# Fitting a helical minibinder to the ribonuclease VapC

How does a small protein hold on to a surface where greasy side chains lie among charged ones? This site on the ribonuclease VapC, from Planctomycetota, mixes methionine and phenylalanine with arginine, lysine and acidic residues. A binder has to cover the nonpolar parts while leaving the polar groups with partners or access to water.

Target sequence: MLRRTSAPTRSIWRVSVSMISEPVLIDTGAFAAMFDPRDRYHAVCARQFSELPYGKAYACWPVITEAMYLIRRYPQQQLKLLEGLAAGDFPLLELAESDAIGISDVIAKYHDQEVDLADAALVHLANREGIRNVFTFDRRHFAVYRRHDGQPLRLLPDAI

The starting binder, 63 residues with two helices: MIIFTEEEIKELEASQSKEVLSLIKEHMDEIKQIKKKAGGNLSKKEKHRIKRLRFILYVLLNQ

This is the structural model for those sequences.
Amino acid sequence: MLRRTSAPTRSIWRVSVSMISEPVLIDTGAFAAMFDPRDRYHAVCARQFSELPYGKAYACWPVITEAMYLIRRYPQQQLKLLEGLAAGDFPLLELAESDAIGISDVIAKYHDQEVDLADAALVHLANREGIRNVFTFDRRHFAVYRRHDGQPLRLLPDAI
Amino acid sequence: MIIFTEEEIKELEASQSKEVLSLIKEHMDEIKQIKKKAGGNLSKKEKHRIKRLRFILYVLLNQ
Repeated sequence: MLRRTSAPTRSIWRVSVSMISEPVLIDTGAFAAMFDPRDRYHAVCARQFSELPYGKAYACWPVITEAMYLIRRYPQQQLKLLEGLAAGDFPLLELAESDAIGISDVIAKYHDQEVDLADAALVHLANREGIRNVFTFDRRHFAVYRRHDGQPLRLLPDAI
Repeated sequence: MIIFTEEEIKELEASQSKEVLSLIKEHMDEIKQIKKKAGGNLSKKEKHRIKRLRFILYVLLNQ
């Protein structure tokens, strides 16, 4: 059976976080999708990542560590992730001993949600930095989290 | 039990490959367009855009 292959008419992908130009936190699942060619969100994630604000799309080590584990079957992609980090393609927000209380507060607040260290670190960093935007495909879990002021996080992409 | 045929598996793999190839082409074309329009004198925003697109291309190529 011969399939008609039409190259898609050039479509301008206009979903963009830069539309508001505000900082974004990148979660583990977004990194995993970007660097895992078998991930069902791989192509969508790559397109969304191209639209994140340059220099304001942040990672943290708990997220990086977890993403490295999730993509461990692709060692060359693990190296690309670390090269991107080193080159400033997704700048790092540092965590120190003084952040441990804020992270533990998140874990305690969401104990029934099975929140892990990476998610807790992101919520804490959202509070510490005043960042409301999270790039994630895990809308079920992230829709529940609240900033310290009671406001929800804005989940990007807006629709999947 | 649902079993995909060999042909169905090839179609899924080809479809996924075409989507990635389309992204690669789009990003390469955008870089070329930025450089052509700038005439060799890239603004800070253009340099950042090209750097972002090159990184994405680096991730997508040789998967």

All structures and binding outcomes here come from computation, not experiment. Each variant makes one change to the best design so far and is compared with it, and a change is carried forward only if the variant ranks higher.

## Contacts from each helix

What does Arg52Leu do? In the binder's second helix, Arg52 hydrogen-bonds to the backbone of target Phe49 and Leu52 and lies against target Phe49, Ser50 and Tyr54. The variant ranks about level with the start. Leucine still touches Ser50 and Tyr54 but cannot make those hydrogen bonds, which suggests they are dispensable.

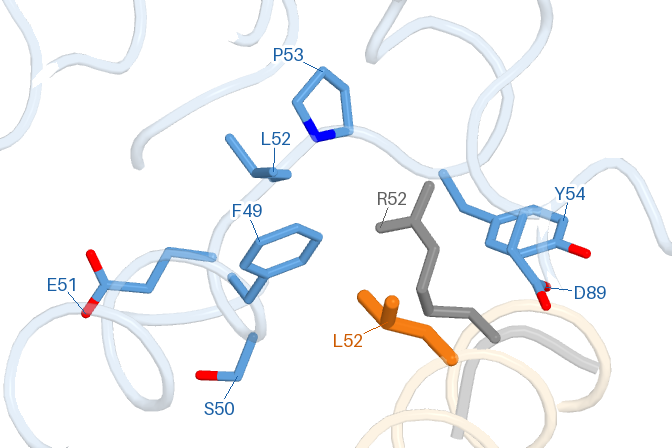
Arg52Leu near target Phe49, Ser50 and Tyr54, with the old side chain gray, the new one orange and target residues blue. In every panel, a dashed line is a polar contact in that particular model; only those that persist from model to model count as bonds in the text.

How does Leu12Met fare, at a first-helix position with no lasting target contact? It is predicted to strengthen binding and is carried forward. Methionine rests on target Ile12, and binder Gln16 gains contacts with target His42 and Ala43. The longer, flexible side chain may help seat this helix.

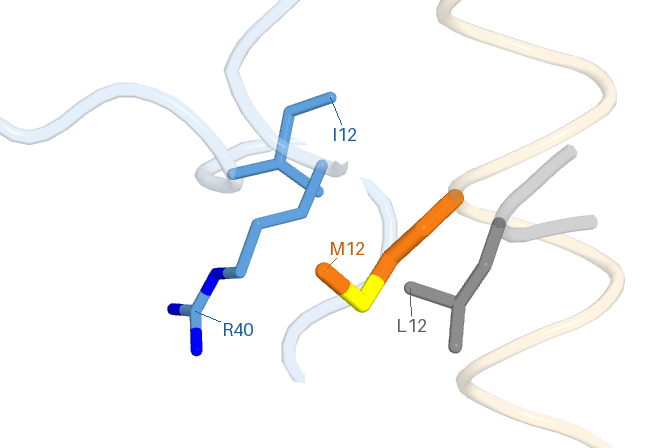
Leu12Met near target Ile12 and Arg40, with the old binder overlaid on the new pose.

## Along the second helix

What comes of Tyr58Glu? Binder Tyr58 lies against target Lys80 and Glu83, hydrogen-bonding to Glu83 and, through its backbone, to Lys80. The variant ranks lower. Glutamate forms a salt bridge with Lys80 but loses Glu83, whose charge it shares. The ion pair apparently cannot replace a ring that spans both residues.

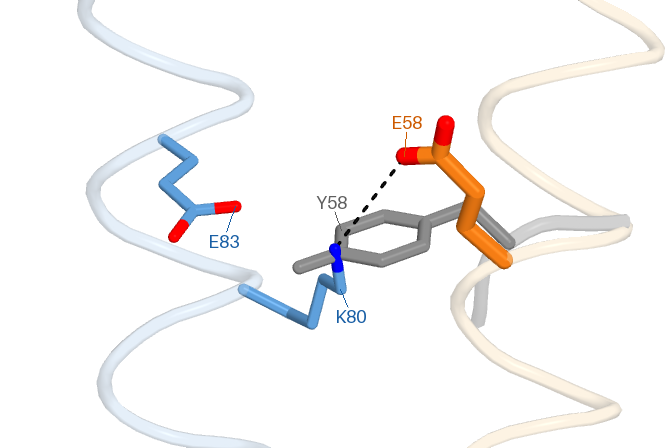
Arrangement of Tyr58Glu beside target Lys80 and Glu83.

And Arg49Phe, where the binder's arginine now pairs with target Glu51 and hydrogen-bonds to the backbone of target Ser50? The change is predicted to impair binding. Phenylalanine only grazes Ser50, and the binder shifts. A nonpolar ring can make neither polar link, which probably accounts for the loss.

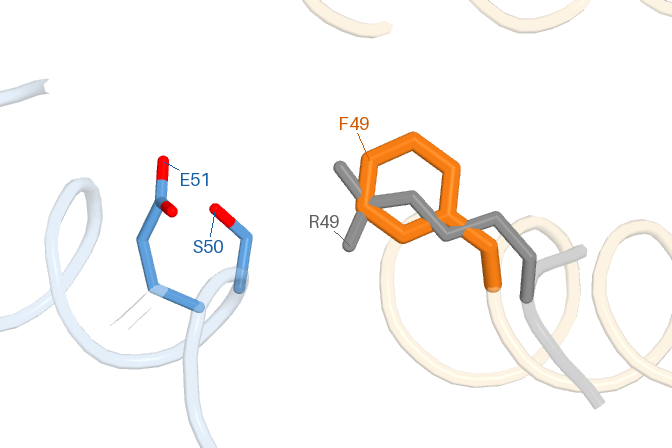
Arg49Phe with target Ser50 and Glu51.

What happens with Leu53Arg, given that binder Leu53 only brushes target Ser50? This variant ranks far lower. Arginine contacts Ser50 and forms a salt bridge with target Glu51, but the binder moves, and its Gln16 loses hydrogen bonds to the backbone of target Asp39 and His42. The local gain may come at the expense of the overall fit.

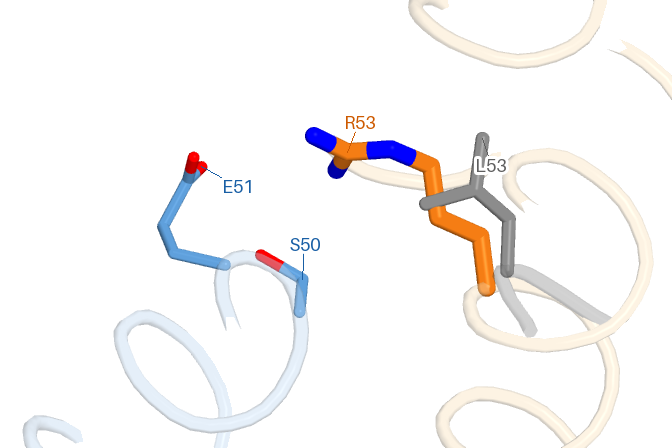
Leu53Arg beside target Ser50 and Glu51.

## The center and margins of the site

How does Gln16Trp turn out? Binder Gln16 hydrogen-bonds to the backbone of target Asp39 and His42 and rests on target His42 and Ala43. Binding is predicted to weaken. Tryptophan gives up these contacts and leans on target Arg40 instead. A slim amide seems better suited to reaching the backbone here than a bulky ring.

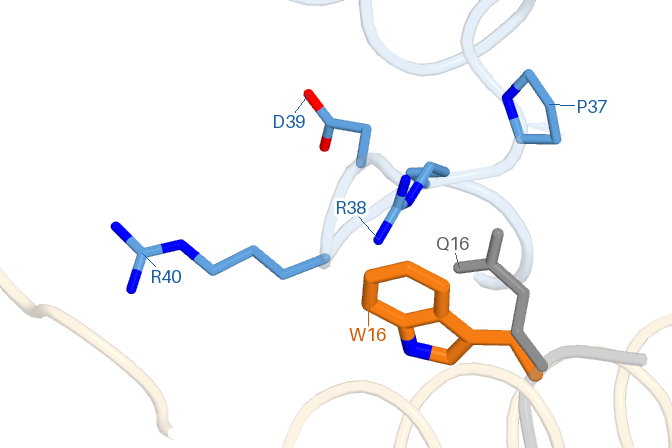
Gln16Trp near target Asp39 and Arg40, with the old binder overlaid on the new pose.

What about Val59Asp? Binder Val59 sits against target Met34 and Phe35, with its backbone hydrogen-bonded to target Lys80. The change is predicted to impair binding severely. No reliable placement emerges for this variant, so its contacts are unknown. The likely cost is that of stripping water from a charge to press it against nonpolar side chains.

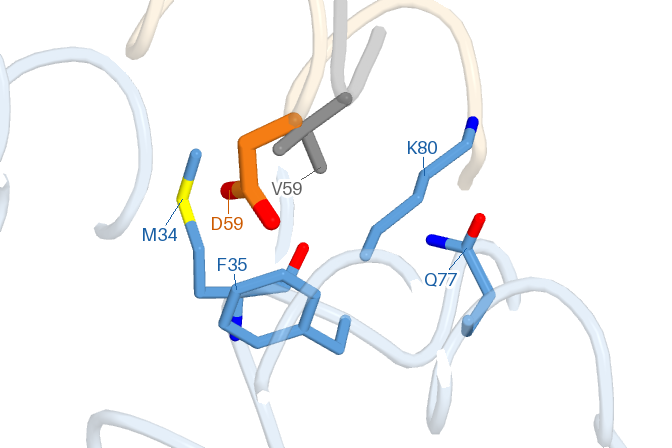
Val59Asp, overlaid on the earlier design's pose, with target Met34, Phe35, Gln77 and Lys80.

Where does Glu11Asn land, when binder Glu11 has no consistent contact with the target? Its rank is essentially unchanged. Asparagine finds no regular partner either, so the charge here probably matters little.

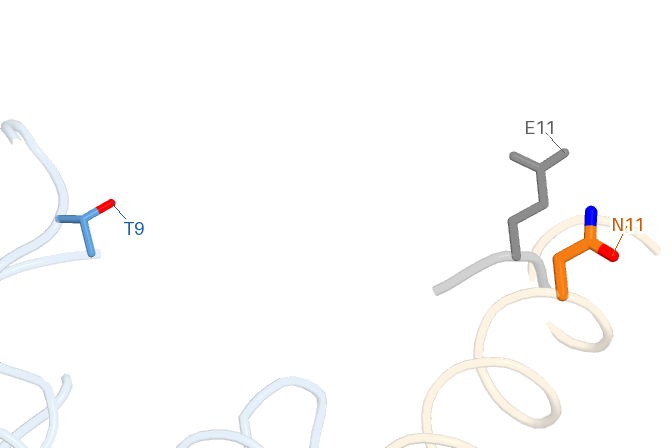
Glu11Asn with target Thr9.

What follows from His48Asp, at a binder position that leans on target Tyr54? Predicted binding stays about the same. Aspartate keeps that contact, although binder Lys51 loses its links to target Ala87 and Asp89. This edge appears to tolerate some rearrangement.

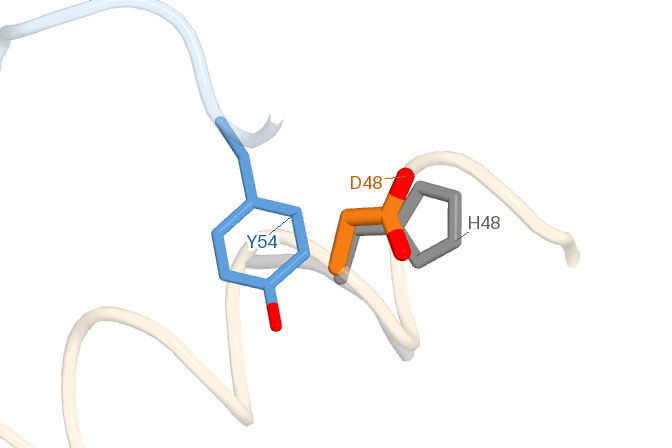
His48Asp beside target Tyr54.

## Facing target Ala43 and Arg47

What is the effect of Glu19Arg? Binder Glu19 touches target Ala43 and forms a salt bridge with target Arg47. The variant ranks lower. Arginine still touches Ala43, but the bridge is gone, and a positive charge is probably a poor neighbor for Arg47.

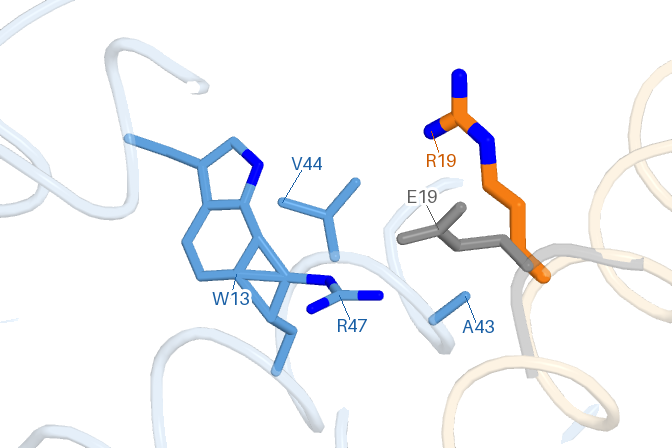
Arg47, Ala43 and Trp13 of the target around Glu19Arg.

How does Glu19Leu compare, replacing the same contacts with an uncharged side chain? It too is predicted to weaken binding. Leucine keeps Ala43, the bridge is again lost, and the binder shifts. Repulsion alone cannot explain both results, so the acidic group itself seems useful in this design.

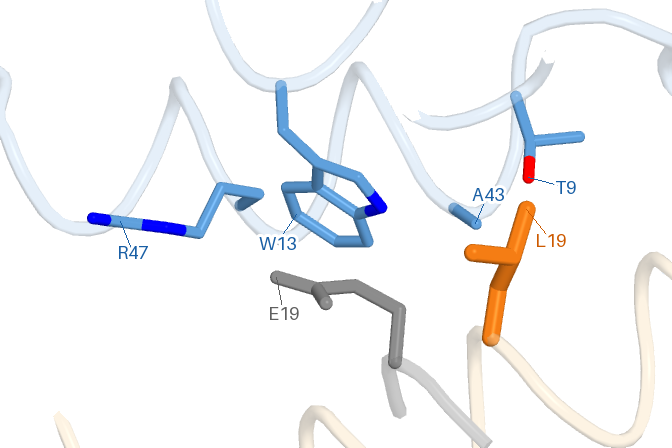
Glu19Leu near target Trp13, Ala43 and Arg47.

## From the binder's tail to target Ser50

What does Gln63Met bring? The binder's last residue contacts target Pro37 and His42 and hydrogen-bonds to the latter. The ranking hardly moves. Methionine touches both without the hydrogen bond, which therefore seems to contribute little.

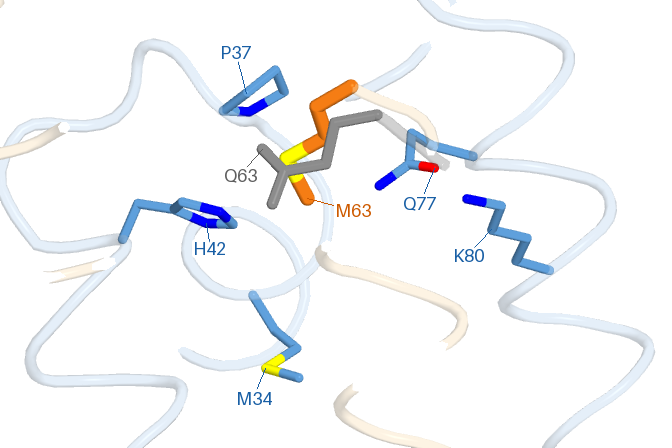
Gln63Met near target Pro37 and His42.

And Arg52Trp? At this stage binder Arg52 hydrogen-bonds to the backbone of target Phe49 and Leu52 and touches target Ser50 and Leu52. Predicted binding is much as before. Tryptophan bonds to the backbone of Phe49 and Ser50 and spreads onto target Tyr54, Asp89 and Phe90. The contacts do not explain why this broader coverage brings no gain.

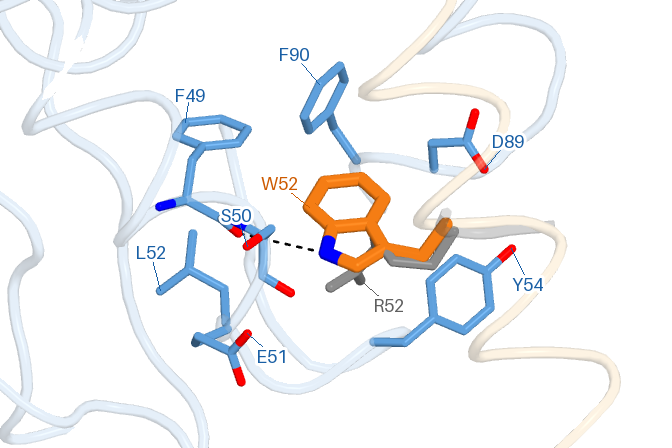
Arg52Trp among target Phe49, Ser50, Tyr54, Asp89 and Phe90.

What happens with His27Tyr, where the binder's histidine scarcely reaches target Ser50? The variant ranks higher and becomes the best design so far. Tyrosine lies against Ser50 and hydrogen-bonds to it, and binder Leu60 now meets target His42. The longer ring plausibly closes a gap. Binder Glu19 loses its salt bridge to target Arg47, so that link is not needed in every design.

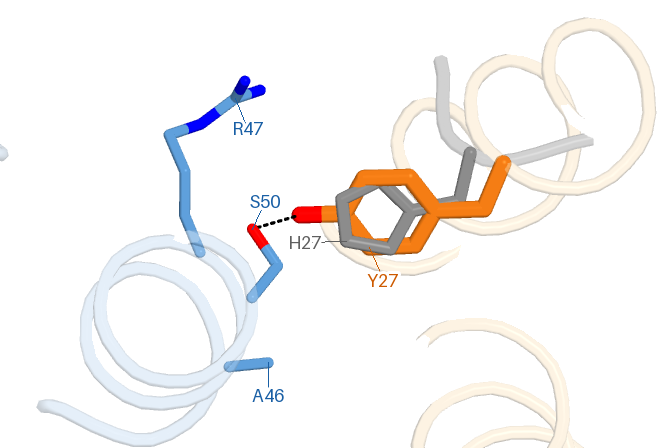
His27Tyr with target Ala46, Arg47 and Ser50.

How does Phe55Tyr do? Binder Phe55 nestles among target Phe35, Phe49, Gly84, Asp89 and Phe90. The two designs rank about equally. Tyrosine keeps most of these neighbors and hydrogen-bonds to the backbone of target Lys80, while binder Gln16 loses some contacts. The pocket seems to accept either ring.

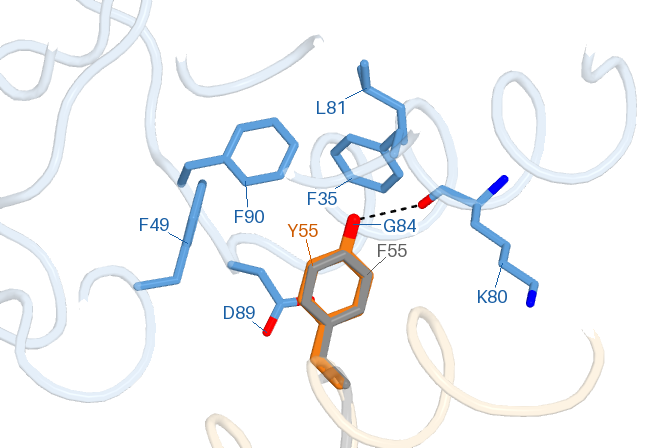
Phe55Tyr among target Phe35, Phe49, Lys80, Gly84 and Phe90.

What of Arg52Gln, with the binder's arginine still bonded to the backbone of target Phe49 and Leu52 and touching both, along with target Ser50? No clear difference in binding is predicted. Glutamine preserves the hydrogen bonds and the Ser50 contact. With leucine and tryptophan also tolerated, this position appears to need no particular chemistry.

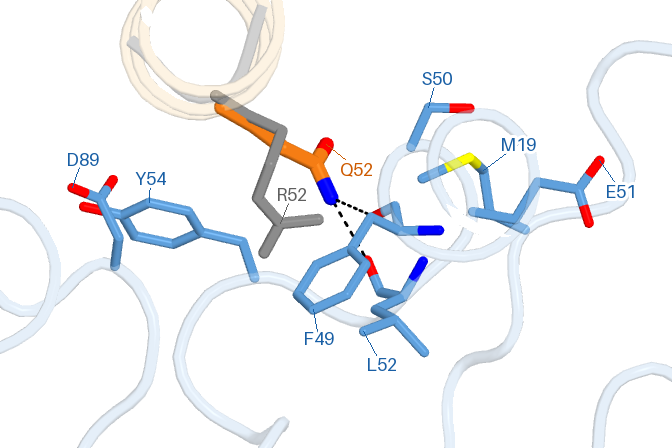
Arg52Gln near target Phe49, Ser50 and Leu52.

Where does Leu53Gln place, starting from the leucine's faint contact with target Ser50? It ranks alongside the best design so far. Glutamine hydrogen-bonds to Ser50 while binder Tyr27 stops doing so, perhaps an even trade. Arginine's earlier penalty may thus reflect its length or charge more than polarity as such.

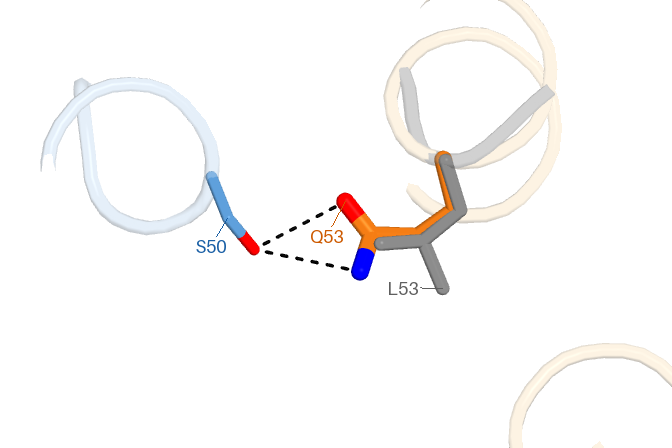
Leu53Gln beside target Ser50.

## The interface as a whole

The best design overall carries Leu12Met + His27Tyr. It ranks higher than the start, and its interface is predicted with confidence, although Met12 no longer shows a steady contact with target Ile12.

Final sequence: MIIFTEEEIKEMEASQSKEVLSLIKEYMDEIKQIKKKAGGNLSKKEKHRIKRLRFILYVLLNQ

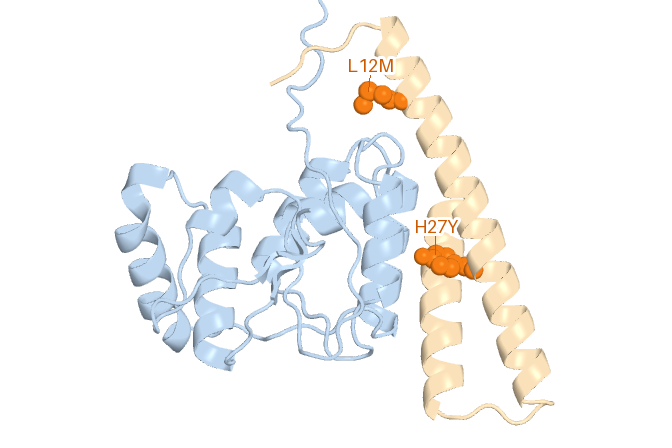
The final complex, with the target pale blue, the binder pale orange and the changed side chains as orange spheres.

The predictions favor a nonpolar center, with binder Phe55, Ile56 and Val59 covering the target patch of Met34, Phe35, Phe49 and Phe90. Binder position 55 takes either phenylalanine or tyrosine, while position 56 is untested. Around this center, they favor binder Tyr58 across target Lys80 and Glu83, binder Arg49 by target Ser50 and Glu51, and binder Gln16 against the backbone near target His42. On the first helix, they also prefer Met12, an acidic residue at 19 and Tyr27 reaching target Ser50. Binder positions 11, 48, 52 and 63 tolerate the changes tried.

Above all, the predictions argue against aspartate at binder position 59 and arginine at 53. They also disfavor trading the polar side chains at 16, 19 and 49 for greasy ones, reversing the charge at 19, or giving up the ring at 58 for a salt bridge.